# A minibinder for a Ferrimicrobium HTH IS408-type protein

The starting design is a 92-residue minibinder that sets its strands and one helix against an HTH IS408-type domain-containing protein from Ferrimicrobium. All structures and effects on binding are computed from a prediction model's view of the interface, not measured.

Target, possibly one domain of the protein: MRKIEEVLRLSAQGKSVRVISRETGVSRPSVATYLEKAAEHEIGWPLPAGMDVQALEQLLFAAVETPKSTPVIPNWQEVATEIQAHNRP

Starting design: HLFDKNFILLSLVYDEEDEVYRMTASFKGRIYDFSFEYDPDNDVLFVPASRRENGRIVPLAFFEESMGKLGLENLSIDELIIIAKIMLRRIQ

Modelled complex:
């Protein structure tokens, strides 16, 4: 779990999931999960004042806490429909 | 499409070293950054999205989905723009 700080720091530097995975040793799916959880809570880098890594882990992975915001997940049918409409001659 | 009027593509570049498209766009006066990364080992597209706010980068969304479900063999620039517009619509 200490790797979550490194993942967030590297992501804020513009590093790709592939590069973050290589540099931290965290699998790409796990990196994606960490970044998804951070986005759900709008937690970026630098961390909010007074937040240490332990507090960060509790905020992102607390089983009983409701996420601050609903993740933005497009409906795949909507994406496919928009792509088809855009590609019409 | 109402979002088309307020959406301005500011830059779109392919980073060959990191193998990602990096997009910056303006929507209603705010600057948003997108990265489009294909993971060939898992056949998954990752699209983290963030907003620039007072010198900070605020993560807003992380789109992740299998490329087979999208029906896309290649990501065209037009498709990247469509994905970004859909994500911005949901963020609003």
């Amino acid at each position: 779990m200490r790797k979550i700080e490194e993942v967030l720091r590297l992501s804020a530097q513009g590093k790709s999931v592939r590069v973050i995975s290589r540099e931290t040793g965290v699998s790409r799916p796990s990196v994606a999960t960490y970044l998804e959880k951070a986005a759900e809570h709008e937690i970026g880098w630098p961390l909010p004042a007074g937040m240490d890594v332990q507090a960060l882990e509790q905020l992102l992975f607390a089983a009983v806490e409701t996420p601050k915001s609903t993740p933005v997940i497009p409906n795949w049918q909507e994406v496919a429909t928009e792509i088809q409409a855009h590609n019409r001659p | 499409h109402l979002f088309d009027k307020n959406f301005i593509l500011l830059s779109l570049v392919y980073d060959e070293e990191d193998e990602v498209y990096r997009m910056t766009a303006s929507f209603k006066g705010r600057i948003y950054d997108f990265s489009f990364e294909y993971d060939p080992d898992n056949d998954v597209l990752f699209v983290p999205a963030s907003r620039r706010e007072n010198g900070r980068i605020v993560p807003l969304a992380f789109f992740e989905e299998s490329m087979g479900k999208l029906g896309l063999e290649n990501l065209s620039i037009d498709e990247l723009i469509i994905i970004a517009k859909i994500m911005l619509r949901r963020i609003q």

The binder's strands lie mainly along target residues G14 to G44, while its helix meets V72 to H86. Each design edits the parent sequence, the best so far, and is compared with it.

## The helix and the strands

Design 1 combines L60P, E79V and I86V. Binder L60, on strand 5, grazes target A39 and V72; on the helix, E79 touches target I83, and I86 meets target P74, E78, V79 and E82. It is expected to be a weaker binder. No reliable pose emerges, though proline may disturb the strand.

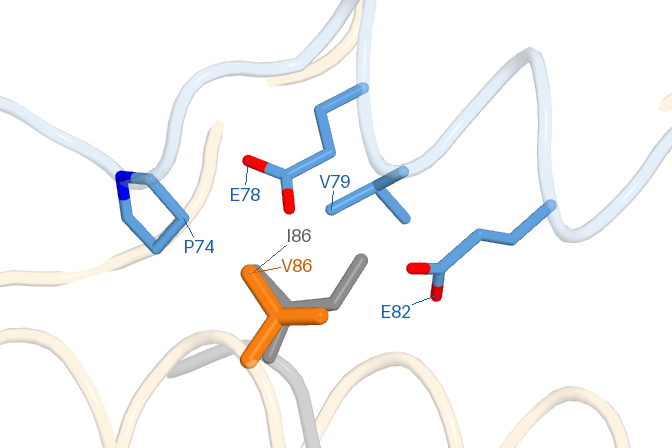
I86V beside target P74, E78, V79 and E82, with the old side chain gray, the new orange and the target blue. In every panel, a dashed line is a polar contact in that particular model; a bond that most other predictions lack is treated as absent in the text.

Design 2 pairs R22Y with I82V. Binder R22, on strand 2, hydrogen-bonds to target G14's backbone, and helix residue I82 rests against target E82, I83 and H86. The pair is expected to reduce affinity. The pose is uncertain, and neither edit can be singled out.

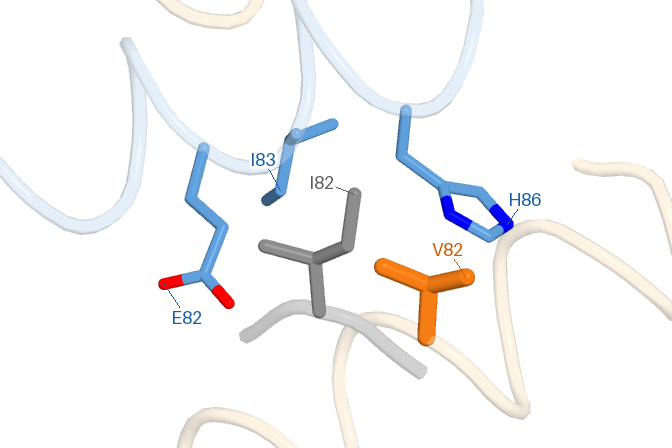
I82V beside target E82, I83 and H86.

Design 3 makes R22A alone, replacing that partner of target G14. Weaker binding is expected. There is no dependable pose, but neither alanine nor tyrosine is likely to reproduce arginine's hydrogen bond.

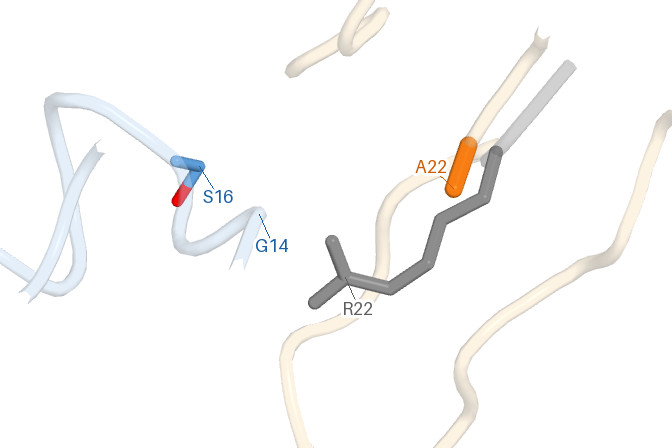
R22A near target G14 and S16.

Design 4 makes E64R on strand 5, where the glutamate lies close to target E36. This edit is expected to enhance affinity and is carried forward. The arginine forms a salt bridge with target E36, touches A32, and hydrogen-bonds to T33 and the P29 backbone. Turning repulsion into attraction probably explains the gain.

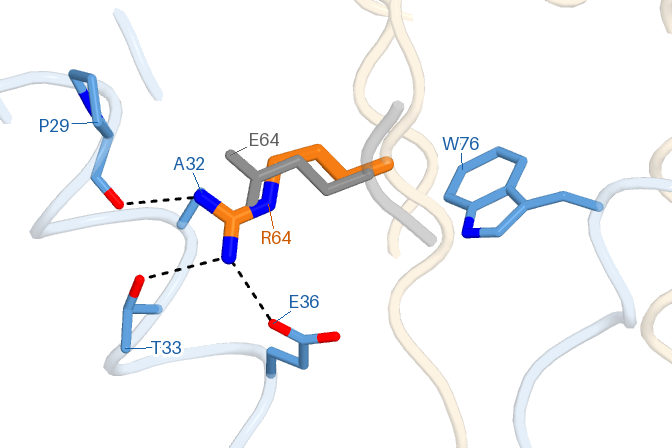
E64R with target P29, A32, T33, E36 and W76.

## Around target V17 and A32

Design 5 combines E37D, F62A and F63V. Binder E37, on strand 3, touches target S16 and V17 and hydrogen-bonds to the V17 and R18 backbone. On strand 5, F62 covers target V17, A32, L35 and E36, while F63 meets target P74, W76 and V79. A far weaker binder is expected. It cannot be placed reliably, but shrinking these side chains plausibly removes much of their contact.

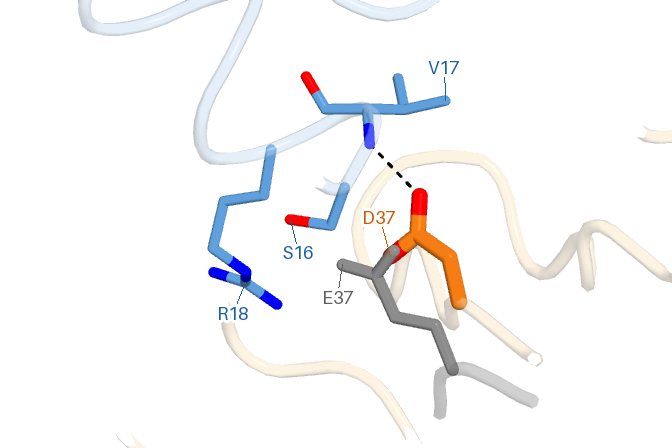
E37D beside target S16, V17 and R18.

Design 6 brings S35I, F46Y and I82K. Binder S35, on strand 3, has no stable contact; F46, on strand 4, touches target V17 and A32; and I82 meets target E82, I83 and H86. It is expected to be a stronger binder and becomes the parent sequence. Binder I35 now reaches target G14, Y46 keeps the ring's contacts, and K82 hydrogen-bonds to target H86. Elsewhere, the binder gains packing between its D41 and target R28 but loses packing against target P74. Any of the edits could contribute.

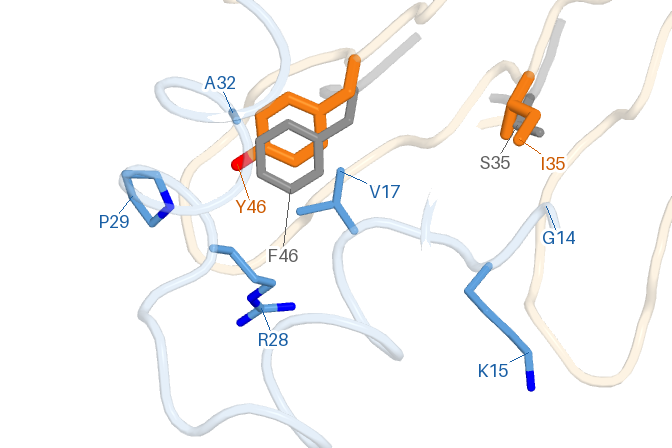
F46Y and S35I with target G14, K15, V17, R28, P29 and A32.

Design 7 makes E37D, N74D and M87L. Binder E37 holds the target backbone at V17 and R18, loop residue N74 brushes target N87, and helix residue M87 touches target W76. Affinity is expected to fall. Binder D37 keeps the hydrogen bonds but leaves target S16, and neither D74 nor L87 makes a lasting contact. Lost packing may be the cause.

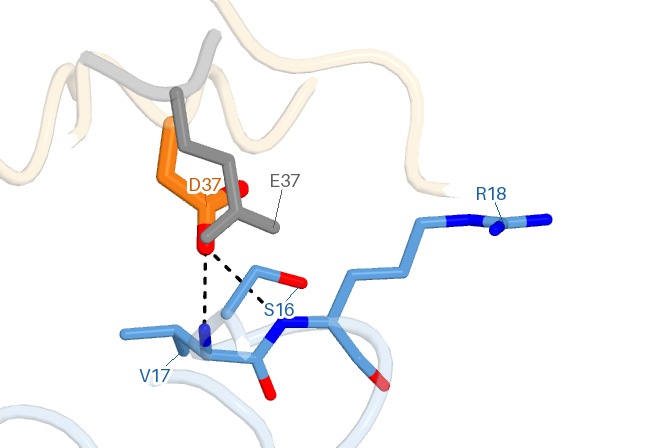
E37D with target S16, V17 and R18.

Design 8 makes only F62A, at the ring that covers target V17, A32, L35 and E36. It is expected to be a much weaker binder. Alanine offers just a backbone hydrogen bond to target E36, the pose shifts, and binder D39 loses its salt bridge to target R28. The ring appears to anchor the strands on this largely hydrophobic patch.

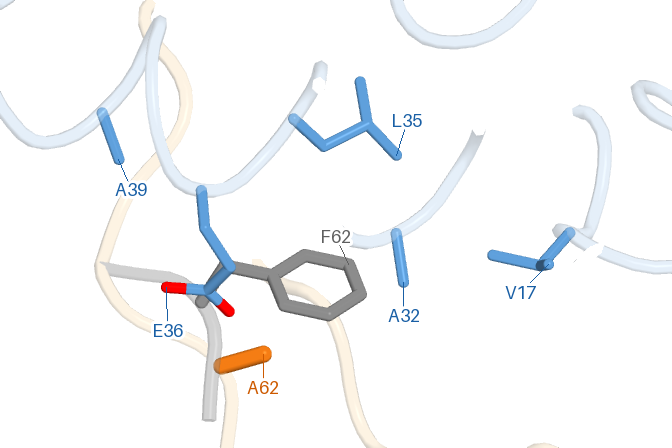
F62A beside target V17, A32, L35, E36 and A39.

Design 9 combines E37D, P59K and F62A. Binder E37 and F62 both touch target V17, while P59, on strand 5, sits against target A38, A39 and I43. These edits are expected to reduce affinity sharply. No trustworthy pose results; losing the ring could suffice, so the lysine's effect is unclear.

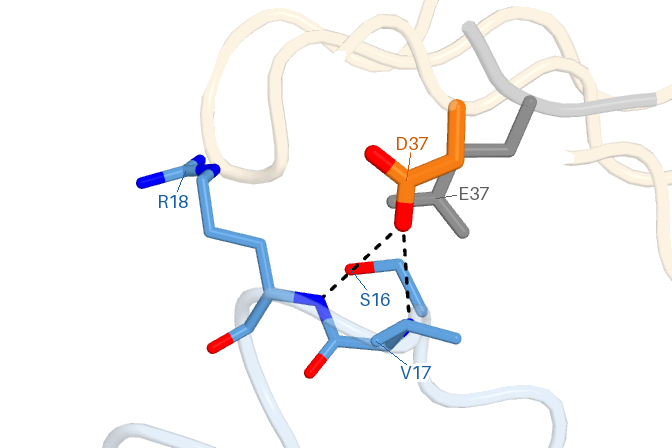
E37D near target S16, V17 and R18.

## Helix contacts and the sheet face

Design 10 pairs L60Y with R90Y. Binder L60 touches target E42, and helix residue R90 skims target N75. Expected affinity is about the same, so the parent sequence stays. Binder Y90 settles against target P74 and V79, while Y60 only grazes target A39 and E42. Gains and losses may cancel.

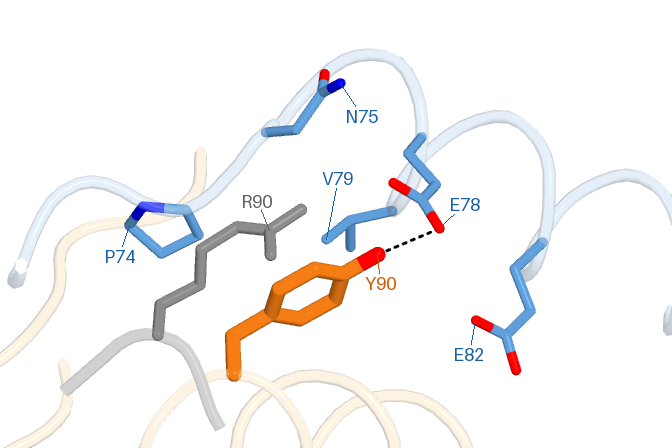
R90Y with target P74, N75, E78, V79 and E82.

Design 11 makes E19Q and K82Q. Binder E19, on strand 2, lightly touches target R18, and K82 hydrogen-bonds to target H86. Little change in binding is expected, and neither edit is kept. Binder Q19 still brushes target R18, and Q82 rests against target H86, suggesting that the lysine's charge is dispensable.

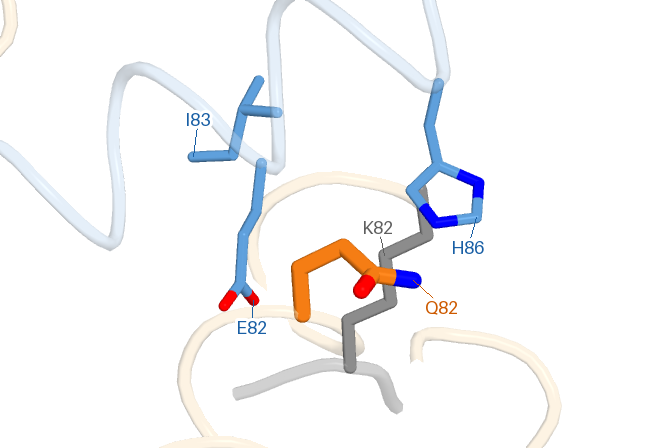
K82Q beside target E82, I83 and H86.

Design 12 makes Y46W, changing the ring that meets target V17 and A32. It is expected to be a weaker binder. Tryptophan keeps those contacts and adds target R28, but binder D41, L60 and F62 lose packing against target R28, E42 and V17, respectively. A site that accepts phenylalanine and tyrosine may be crowded by the larger ring.

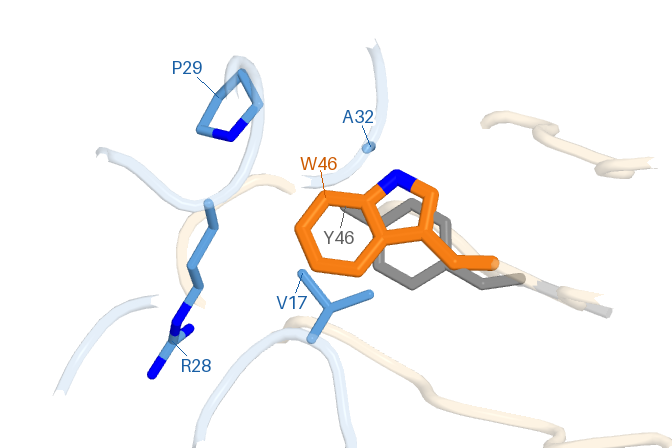
Y46W with target V17, R28, P29 and A32.

Design 13 combines E37D, R56K and K85R. Binder E37 bonds to the target backbone at V17 and R18; R56, on strand 5, touches target P46 and hydrogen-bonds to its backbone; helix residue K85 has no consistent partner. The edits are expected to reduce affinity. Binder D37 loses the bond to target R18, and neither K56 nor R85 holds a contact. Shorter reach at 37 and 56 may be responsible.

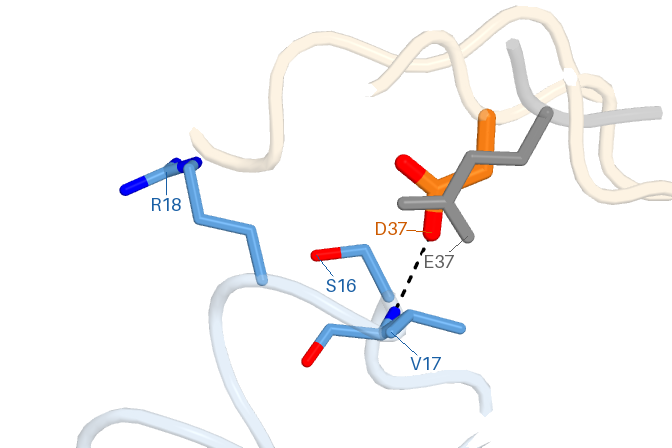
E37D alongside target S16, V17 and R18.

Design 14 brings E37R, K82I and I83L. Binder E37 holds that same backbone, K82 bonds to target H86, and binder I83 touches the target's own I83. Far weaker binding is expected. The pose is unresolved, but arginine would probably suit backbone NH groups poorly, since its side chain donates hydrogen bonds where glutamate accepts them.

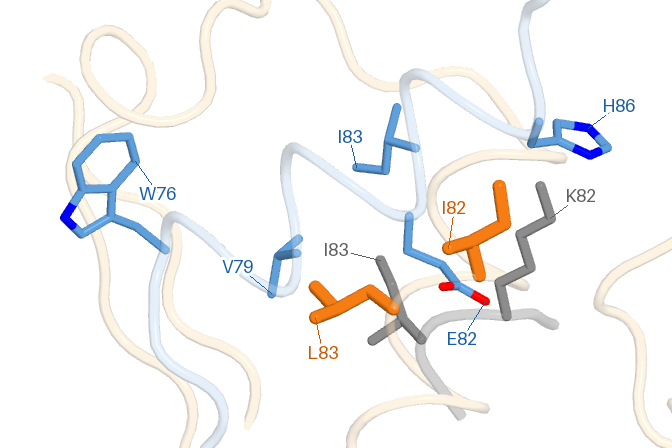
Binder K82I and I83L with target W76, V79, E82, I83 and H86.

Design 15 makes just E37D and R56K, at the side chains bonded to the target backbone at V17, R18 and P46. Affinity is expected to drop. The bonds to target R18 and P46 disappear, as in design 13, so the loss evidently does not require K85R.

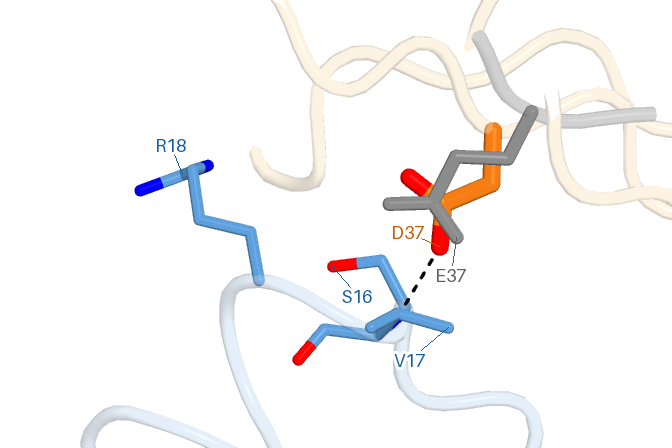
E37D next to target S16, V17 and R18.

Design 16 pairs P48L with I86Y. Binder P48, on strand 4, has no stable contact, and I86 touches target V79. It is expected to be a stronger binder, and both edits are kept. Binder Y86 spans target P74 and V79, while L48 merely grazes target S11. Broader aromatic packing is a plausible reason, though removing proline from a strand could also help.

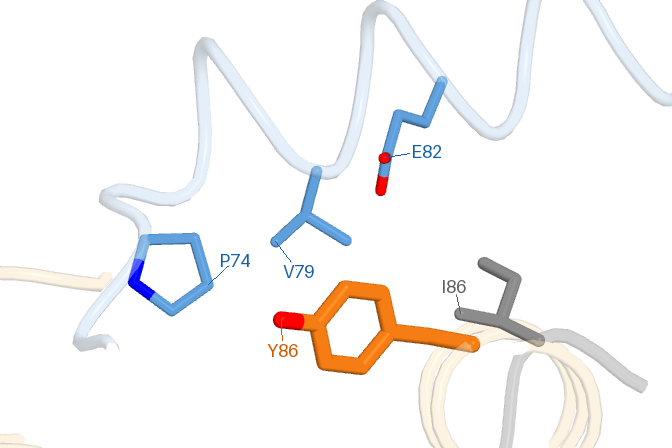
I86Y beside target P74, V79 and E82.

## The whole interface

Design 16 is the best overall, carrying S35I, F46Y, P48L, E64R, I82K and I86Y. Its interface is confidently predicted, and it is expected to be a far stronger binder than the start.

Final design: HLFDKNFILLSLVYDEEDEVYRMTASFKGRIYDFIFEYDPDNDVLYVLASRRENGRIVPLAFFRESMGKLGLENLSIDELIKIAKYMLRRIQ

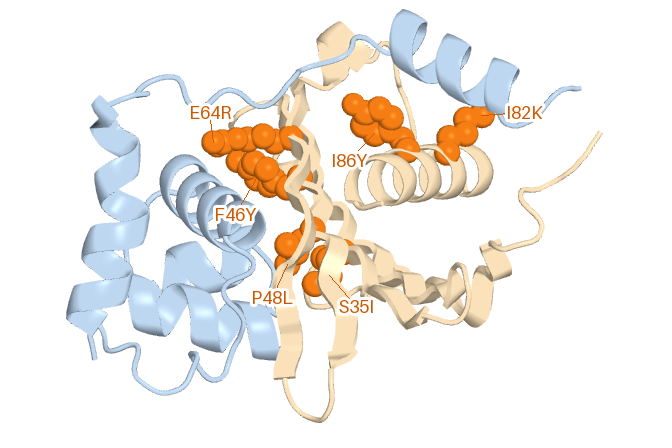
The final complex, with the target pale blue, the binder pale orange and side chains that differ from the start as orange spheres.

The predictions most clearly favor phenylalanine at binder position 62 over target A32 and L35, arginine at 64 opposite target E36, arginine at 22 reaching target G14, and tyrosine over tryptophan at 46. Combined edits give less direct support to glutamate at 37 and arginine at 56 for holding the target backbone, isoleucine at 35, and tyrosine at 86 against target P74 and V79. Binder position 82 appears to accept lysine or glutamine. The predictions argue against removing the ring at 62, placing negative charge at 64 and, more tentatively, shortening or reversing the charge of the side chain at 37.